A binder for this site on a cytosine-specific methyltransferase from Cyanophyceae must cover a largely nonpolar surface, assembled from helices, strands and loops and edged with polar groups. The chemical problem is to exclude water without crowding side chains or burying unpaired charges. All structures and outcomes described here are computed predictions, not experimental measurements.

Target sequence: MSFVFADLFAGIGGFRIALESIGGECAFSSEWDKYAQMTYKANFGDVPLGDITQIEPSSIPDIDILTAGFPCQPFSSIGKREGFEHPTQGTLFYDVVKILKEKKPKAFILENVEGLVTHDSGKTLKIILDTLSVSINGQYLFLSQPDVRYHVFWSILDAKDYGVPQVRKRIFIVGISEDVSRDVPSFTFPSPNKNKEYIGSYVEENIMGYSISKHLQDSYLFKLD

Starting binder: DESEEELEEVTEEFQEFFKELQEESDDDDEDDEEKEERARLVMRAIIVDIYINILNAIFNGNVDFQSLFSQFKSSIKSKLS

In silico complex, binder last:
């Protein structure tokens, strides 16, 4: 099986290595850090495009999957900048949203540091999820008005739970397009073992992710204020 | 339904694969660089598992999970040898 993907904020190409190992074709990549670009070129033989903010979304080839490891930025300070219509304007996440609106990939995967969950007292993650989601972790958001329409699943995963001594935590935010599945699709994050699948739900609560998700669902009512 | 059973089997094979990687990392002579490389391989396996589940969702279960997992295992084993 083959599929086509875009690799945004590619770094040294970790997502590309993974996707190519299962038959993915990288149609587009971006990364503006000069040293990351050099490593990427050494690994894959091509150079990512530099500044995603200067790339017209319509120029990106058609893709099945979009991957992005965008930098964590304080949305509250950027979103307050004069002239912005969206709270994420001026952030690199907003450039990802523009591409999602234009290309409408069947799925996306976003990656970030675990600190995204608690950043700005949870408001950053709330803004991200509000922008992307018709459902979150299996629960519909009936009163939301997202900019793009995806069933979103998110979790914090740590390599240490999968048999290495190093702590390496990342939040993953996966979206499956409503155009692909009107109902919440079947999707699960990998579990280190069966007992930890139950702990996986507990880990989301334990890292305040569940509390934030529940709060985000309830806070849709803030739009009525 | 048959796609759900096949995905469950591949998930179990990922669990066995993680277990194998962990057993190899218990080698007493690994230095810090080898430990970091093993952590990168584990993270790659996690990412591949996520993508296999995404592919299942977007292609309505028309995914050959055993073939994809076999390709991934071969990719990782060649880098460990």
């Amino acid at each position: 099986m083959s599929f086509v993907f875009a690799d945004l904020f590619a770094g040294i190409g970790g997502f590309r290595i993974a996707l190519e190992s299962i038959g993915g074709e990288c149609a587009f990549s971006s990364e503006w850090d000069k040293y990351a670009q050099m490593t990427y070129k050494a690994n894959f033989g091509d150079v990512p495009l530099g500044d995603i903010t200067q790339i017209e979304p319509s120029s990106i080839p058609d893709i099945d999957i979009l991957t992005a490891g965008f930098p964590c930025q304080p949305f509250s300070s950027i979103g307050k900048r004069e002239g912005f219509e969206h709270p994420t304007q001026g952030t690199l996440f907003y450039d990802v949203v523009k591409i999602l609106k234009e290309k409408k990939p069947k799925a996306f995967i976003l990656e970030n540091v675990e600190g995204l969950v608690t950043h700005d007292s949870g408001k950053t993650l709330k803004i991200i999820l509000d922008t992307l989601s018709v459902s979150i972790n299996g629960q519909y958001l009936f009163l939301s008005q997202p900019d793009v329409r995806y069933h979103v699943f998110w979790s914090i995963l740590d390599a240490k739970d999968y048999g290495v001594p190093q702590v390496r935590k990342r939040i993953f935010i996966v979206g499956i397009s409503e155009d692909v599945s009107r109902d919440v699709p079947s999707f699960t994050f990998p579990s280190p073992n069966k007992n930890k699948e139950y702990i996986g739900s507990y880990v989301e609560e334990n890292i305040m992710g569940y509390s934030i998700s529940k709060h985000l669902q309830d806070s849709y009512l803030f739009k009525l204020d | 339904d048959e796609s759900e059973e096949e995905l469950e089997e591949v998930t179990e094979e990922f669990q066995e694969f993680f277990k194998e990687l962990q057993e190899e990392s218990d080698d007493d002579d690994e230095d810090d660089e080898e430990k970091e490389e093993r952590a990168r391989l584990v993270m790659r396996a996690i990412i591949v598992d996520i993508y296999i589940n995404i592919l299942n969702a977007i292609f309505n279960g028309n995914v050959d999970f055993q073939s994809l997992f076999s390709q991934f295992k071969s990719s990782i084993k060649s880098k460990l040898s």

The binder is an 81-residue helical miniprotein whose second helix supplies most of the interface. Each trial is compared with the template, the best design up to that point.

## Trial 1: positions 48, 53 and 68

The binder receives Val48→His/Asn53→Val/Leu68→Phe. Val48 rests on target Ala18 and Ile22, Asn53 on target Phe187, and Leu68 on target Ile22. Given these replacements, the model expects greatly diminished binding. No reliable pose emerges; bulkier rings may crowd target Ile22, although no replacement is isolated.

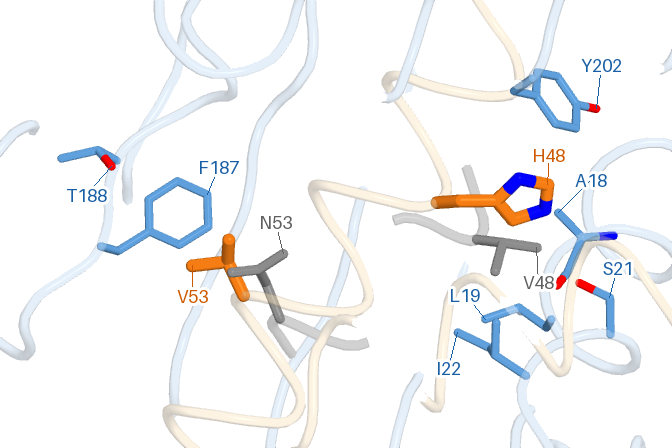
Val48→His/Asn53→Val near target Ala18, Ile22 and Phe187, with old side chains gray, new ones orange and target residues blue. Throughout, dashed lines are the polar contacts of just the one model drawn; the text counts only contacts that most of the models share.

## Trial 2: positions 22, 44 and 50

In Gln22→Leu/Arg44→Met/Ile50→Ser, the original residues respectively touch target Gly163, the Ile17–Ala18 pair, and a cluster of Phe172, Phe187, Phe189 and Pro190. If we introduce them, we see looser predicted binding. The model cannot place the binder confidently, possibly because small, polar serine suits the aromatic cluster poorly.

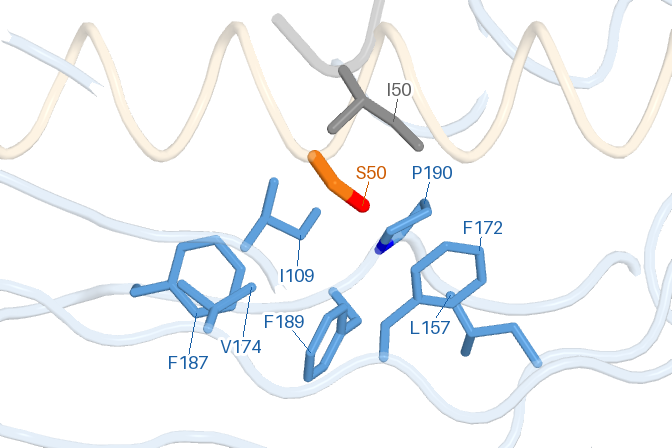
Ile50→Ser among target Phe172, Phe187, Phe189 and Pro190.

## Trial 3: positions 43, 51 and 58

Next comes Met43→Phe/Tyr51→Lys/Ile58→Met. Met43 meets target Ala159, Arg168 and Phe172; Tyr51 meets target Phe15, Leu19, Thr67 and Ile109; Ile58 meets target Ile65, Lys106, Ile176 and Val180. In short, the prediction is far worse. The pose is again undetermined, and burying lysine's charge is one plausible cause.

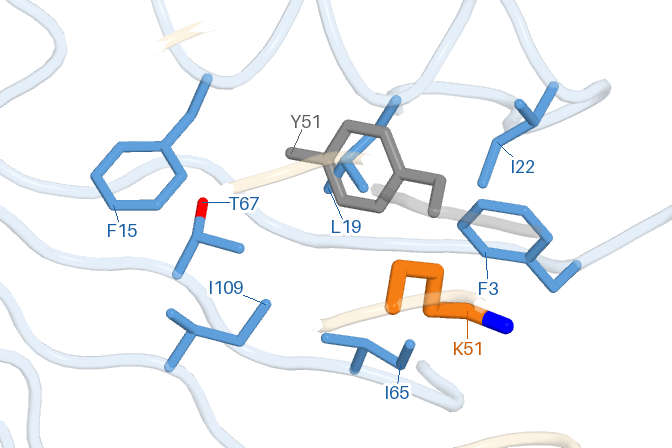
Tyr51→Lys beside target Phe15, Leu19, Thr67 and Ile109.

## Trial 4: position 15

Gln15→Leu replaces a first-helix amide hydrogen-bonded to the backbone of target Ser191. The model expects diminished binding. Leucine finds no lasting contact and the binder shifts, suggesting that the polar side chain helps position this helix.

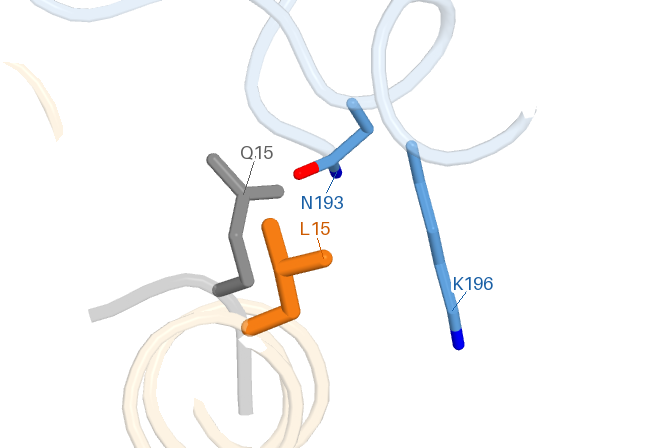
Gln15→Leu near target Asn193 and Lys196, with the old binder laid onto the new pose.

## Trial 5: position 22

Gln22→Ala shortens the side chain lying against target Gly163. With it, predicted binding holds about steady. Alanine still reaches the glycine, so the amide appears dispensable, but the template is unchanged.

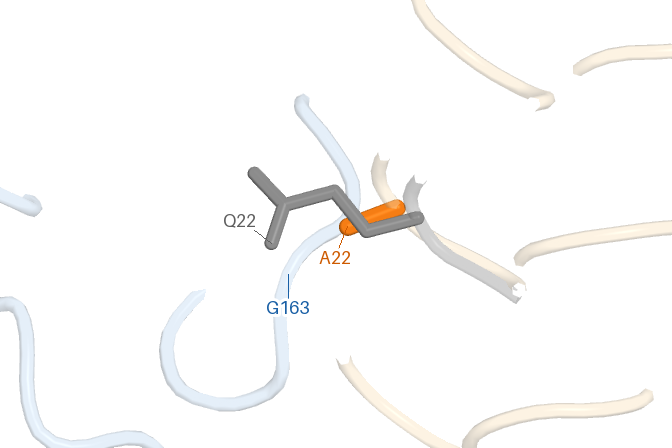
Gln22→Ala beside target Gly163.

## Trial 6: positions 19, 39 and 53

In Lys19→Glu/Ala39→Gly/Asn53→Gln, the lysine has no stable partner, the alanine touches target Gln166 and the asparagine target Phe187. In a word, the prediction is better, and this design becomes the template. Glu19 reaches target Asn193, Gly39 only grazes target Val164 and Arg168, and Gln53 retains target Phe187. Binder Lys35 also gains target Pro165. Glycine may let the helix settle against this loop, but the credit cannot be divided.

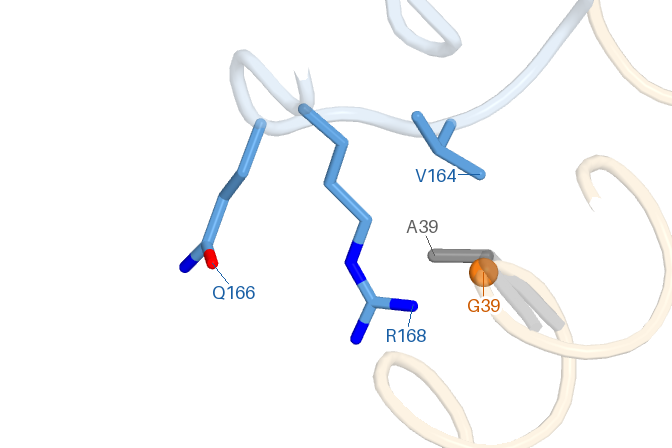
Ala39→Gly near target Val164, Gln166 and Arg168.

## Trial 7: positions 12, 21 and 63

Glu12→Ser/Leu21→Phe/Val63→Asp alters a glutamate that brushes target Lys194, a leucine that brushes target Tyr162 and Gly163, and a loop valine resting on target Met1. Given these replacements, the model expects much weaker binding. The binder adopts another pose, where none of the new residues holds a contact. Aspartate may be a poor partner for methionine.

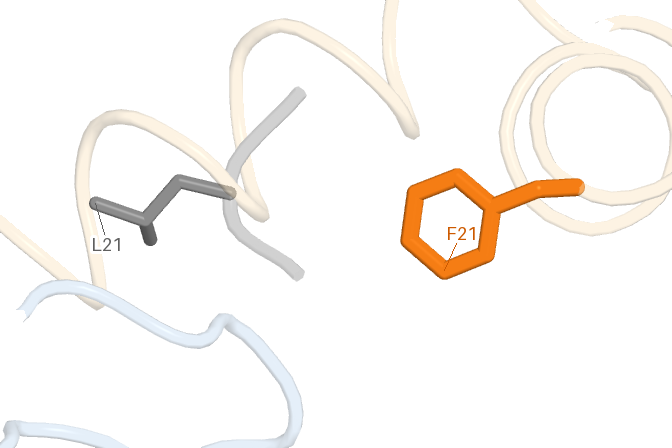
Leu21→Phe, with the old binder laid onto the new pose and no target residue close enough to draw.

## Trial 8: position 18

Phe18→Leu removes the binder ring that lies against target Tyr162. If we introduce it, predicted binding loosens. Leucine keeps that contact, but binder Arg44 and Val48 lose target Ala18 and Ile22 respectively, and binder Arg40 nears the like charge of target Arg168. The aromatic ring probably seats the binder better.

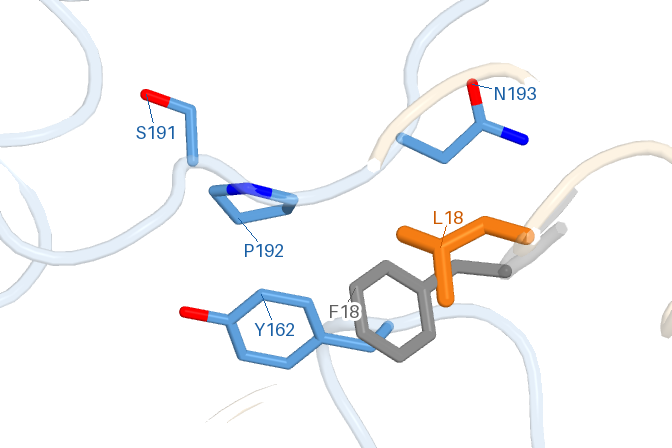
Phe18→Leu near target Tyr162, Pro192 and Asn193.

## Trial 9: position 51

Tyr51→Ala truncates a residue that contacts target Phe15, Leu19, Ile65, Thr67 and Ile109. The predicted result is better, and the replacement joins the template. Alanine scarcely reaches target Leu19 and Ile22, yet binder Ile46 gains target Phe172 and Pro190, and the backbone of binder Phe18 hydrogen-bonds to target Asn193. Despite its many contacts, tyrosine may be too bulky here, or its hydroxyl costly to bury.

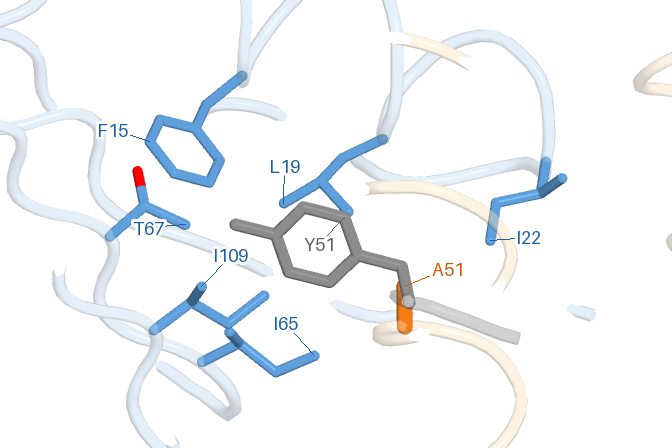
Tyr51→Ala facing target Phe15, Leu19, Ile65 and Ile109.

## Trial 10: positions 33, 49 and 63

In Glu33→Tyr/Asp49→Trp/Val63→Phe, the glutamate has no regular partner, the aspartate touches target Pro190 and the valine target Met1. The model expects diminished binding. Tyr33 stays unengaged, Trp49 adds target Phe189 and Phe63 keeps target Met1. The hydrogen bond to target Asn193 disappears, so the added bulk may disturb the fit elsewhere.

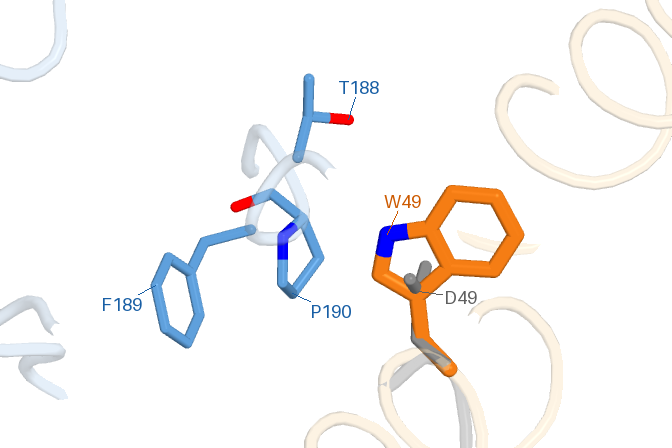
Asp49→Trp beside target Thr188, Phe189 and Pro190.

## Trial 11: positions 18, 44 and 46

Phe18→Leu/Arg44→Ile/Ile46→Leu spans two helices. Phe18 engages target Tyr162 and Asn193, Arg44 target Ile17 and Ala18, and Ile46 target Tyr162, Phe172 and Pro190. With these replacements, we see far looser predicted binding. The pose shifts and Leu18 disengages, while Ile44 keeps its partners and Leu46 trades target Phe172 for Leu157. Loss of the ring probably contributes, as in trial 8.

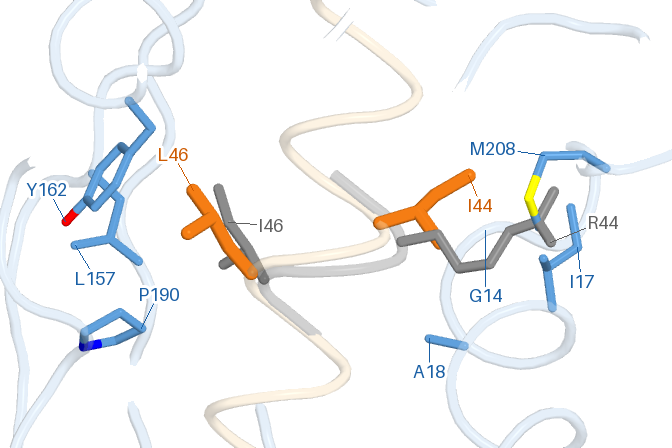
Ile46→Leu/Arg44→Ile near target Ile17, Ala18, Leu157, Tyr162 and Pro190.

## Trial 12: position 57

Ala57→Ile enlarges a residue resting on target Ile176. Summed up, the prediction is worse. Isoleucine also reaches target Pro185, but neighboring binder Ile58 loses target Ile65, suggesting that the branched side chain props this end of the helix away.

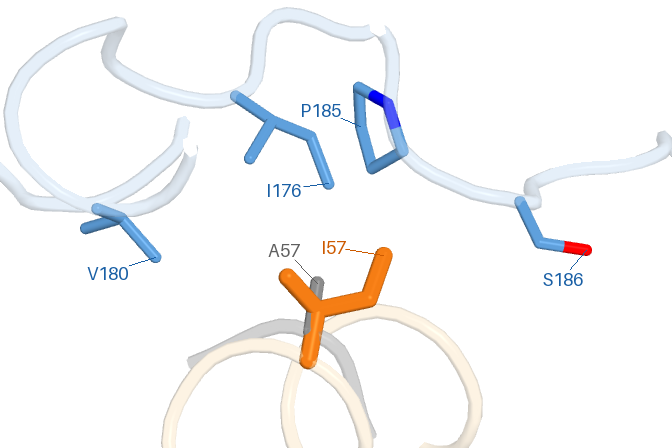
Ala57→Ile near target Ile176 and Pro185.

## Trial 13: positions 42, 46 and 48

Val42→Ile/Ile46→Leu/Val48→Ser alters the second helix. Val42 contacts target Ala159 and Tyr162 through Val164; Ile46 contacts target Tyr162, Phe172 and Pro190; Val48 contacts target Ala18 and Ile22. Given this set, the model expects weaker binding. Ile42 loses target Val164 and Leu46 loses target Phe172. Ser48 hydrogen-bonds to target Ser21 and the Ala18 backbone, apparently without offsetting the lost nonpolar packing.

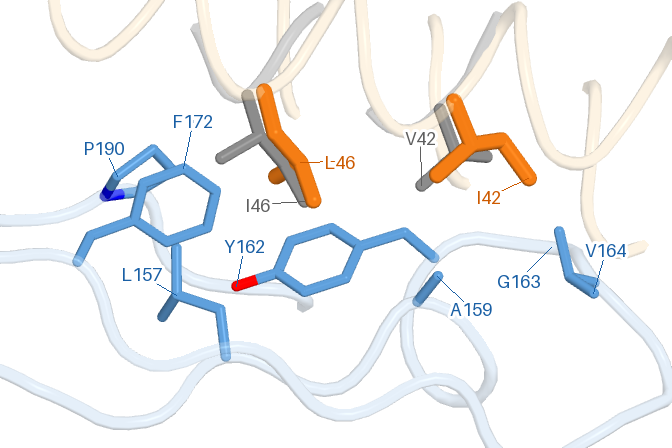
Val42→Ile/Ile46→Leu near target Ala159, Tyr162, Val164 and Phe172.

## Trial 14: position 64

Asp64→Gln neutralizes a binder loop residue with no persistent target contact. If we introduce it, predicted binding is essentially steady, and the template stands. Glutamine is equally unengaged, so this charge seems to matter little.

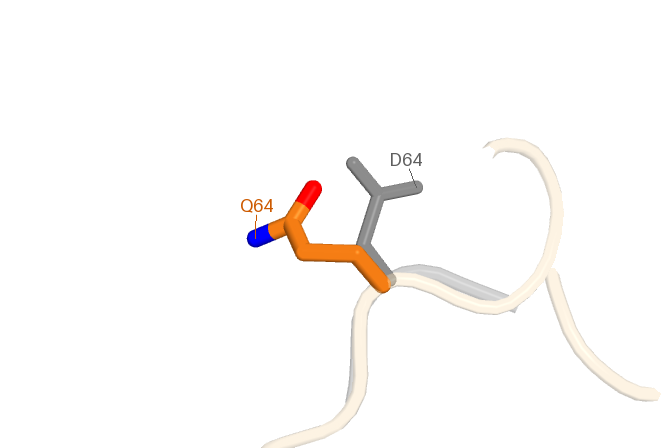
Asp64→Gln, with no target residue close enough to draw.

## Trial 15: position 63

Val63→Pro changes the loop residue lying on target Met1. In a word, the prediction is worse. Proline preserves that contact, while binder Ile54 loses target Ala107 and the hydrogen bond to target Asn193 goes. Proline may constrain the loop unfavorably, but the local contacts do not explain the result.

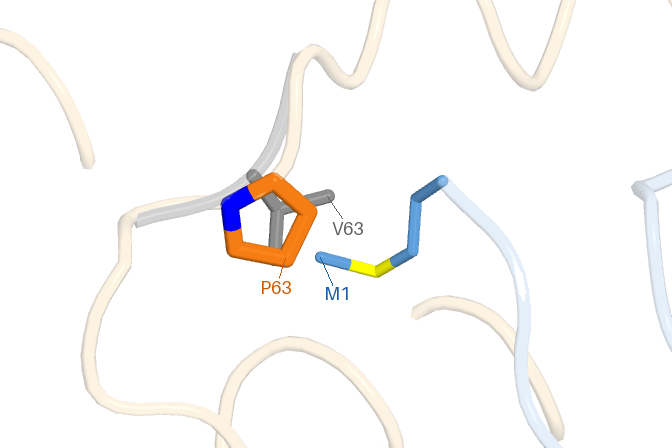
Val63→Pro beside target Met1.

## Trial 16: position 53

Gln53→Phe replaces an amide lying against target Phe187. The model expects roughly unaltered binding, and glutamine stays in the template. The ring keeps target Phe187 and adds Thr188, but binder Gln22 and Arg38 lose contacts, perhaps cancelling any gain.

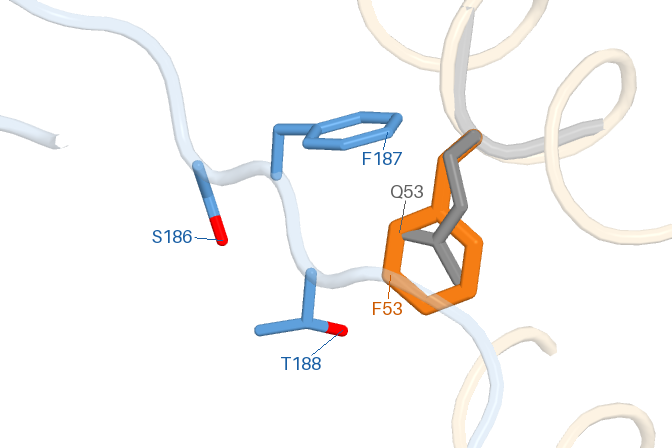
Gln53→Phe near target Phe187 and Thr188.

## Trial 17: positions 44, 49 and 63

Arg44→Leu/Asp49→Gln/Val63→Leu concerns residues touching, respectively, target Ile17 and Ala18, Pro190, and Met1. With these replacements, predicted binding is much looser. Each new residue keeps the same partners, so local contacts offer no explanation. Removing the charges may matter, as may the loss of the hydrogen bond to target Asn193.

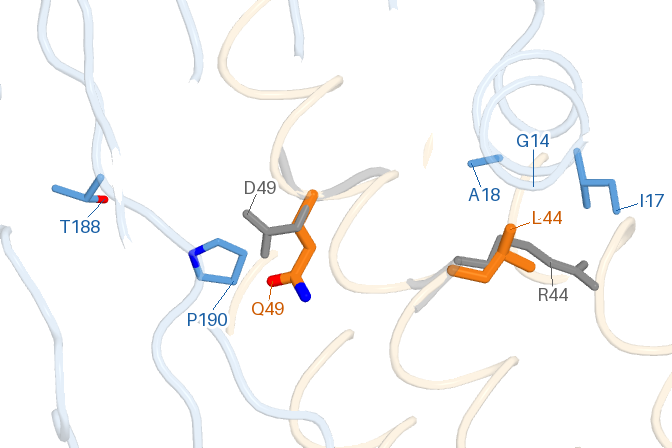
Arg44→Leu/Asp49→Gln near target Ile17, Ala18 and Pro190.

## Trial 18: positions 42, 49 and 63

In Val42→Phe/Asp49→Ala/Val63→Leu, Val42 sits against target Ala159 and Tyr162 through Val164, Asp49 against target Pro190, and Val63 against target Met1. Put briefly, the prediction is far worse. Ala49 and Leu63 keep their partners, whereas Phe42 loses target Gly163. The ring may be too large for this loop, though its effect is not isolated.

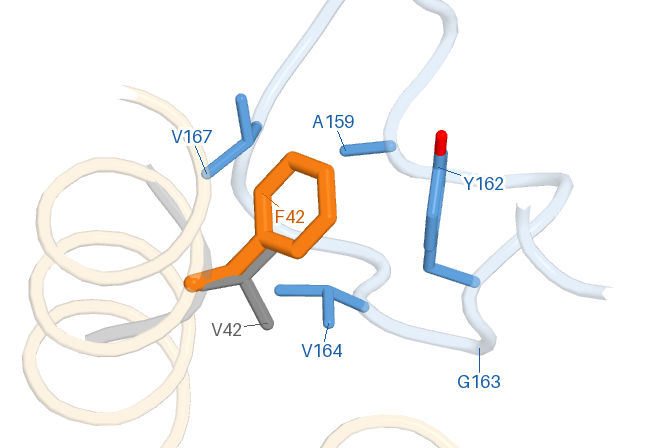
Val42→Phe against target Ala159, Tyr162, Gly163 and Val164.

## What the target asks of a binder

The best design is that of trial 9, carrying Lys19→Glu/Ala39→Gly/Tyr51→Ala/Asn53→Gln. Its interface is modelled with confidence, and it is predicted to bind far better than the starting binder.

Final binder: DESEEELEEVTEEFQEFFEELQEESDDDDEDDEEKEERGRLVMRAIIVDIAIQILNAIFNGNVDFQSLFSQFKSSIKSKLS

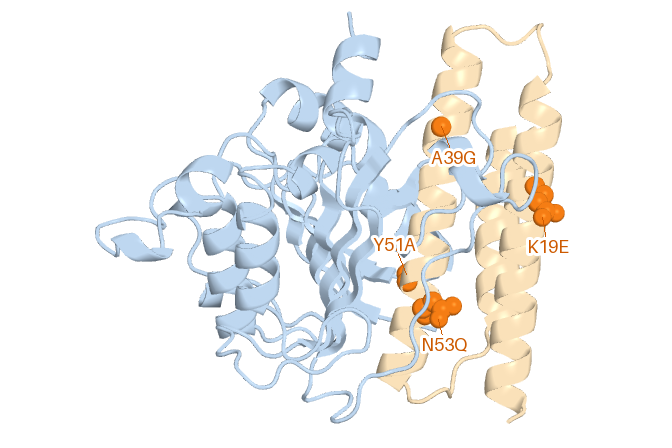
The final complex, with the target pale blue, the binder pale orange and side chains that differ from the start as orange spheres.

The predictions favor a nonpolar second helix with moderately sized side chains. Binder Val42, Met43, Ile46, Ile47, Ile50 and Ile54 cover the surface running from target Tyr162 through Phe172 to Ile109, while binder Val48 meets target Ala18 and Ile22. Much of this evidence comes from contacts and combined replacements. Single replacements speak more directly, favoring alanine at binder positions 51 and 57, phenylalanine at 18 against target Tyr162, glutamine over leucine at 15, and valine over proline at 63.

At the margins, the favored design pairs binder Glu36 with target Arg168 in a salt bridge, retains Arg44 and Asp49, and carries Glu19, Gly39 and Gln53 as a group. Binder positions 22, 53 and 64 each tolerate an alternative. The predictions caution against charged or small polar residues on the nonpolar face, and against adding bulk merely to gain contacts.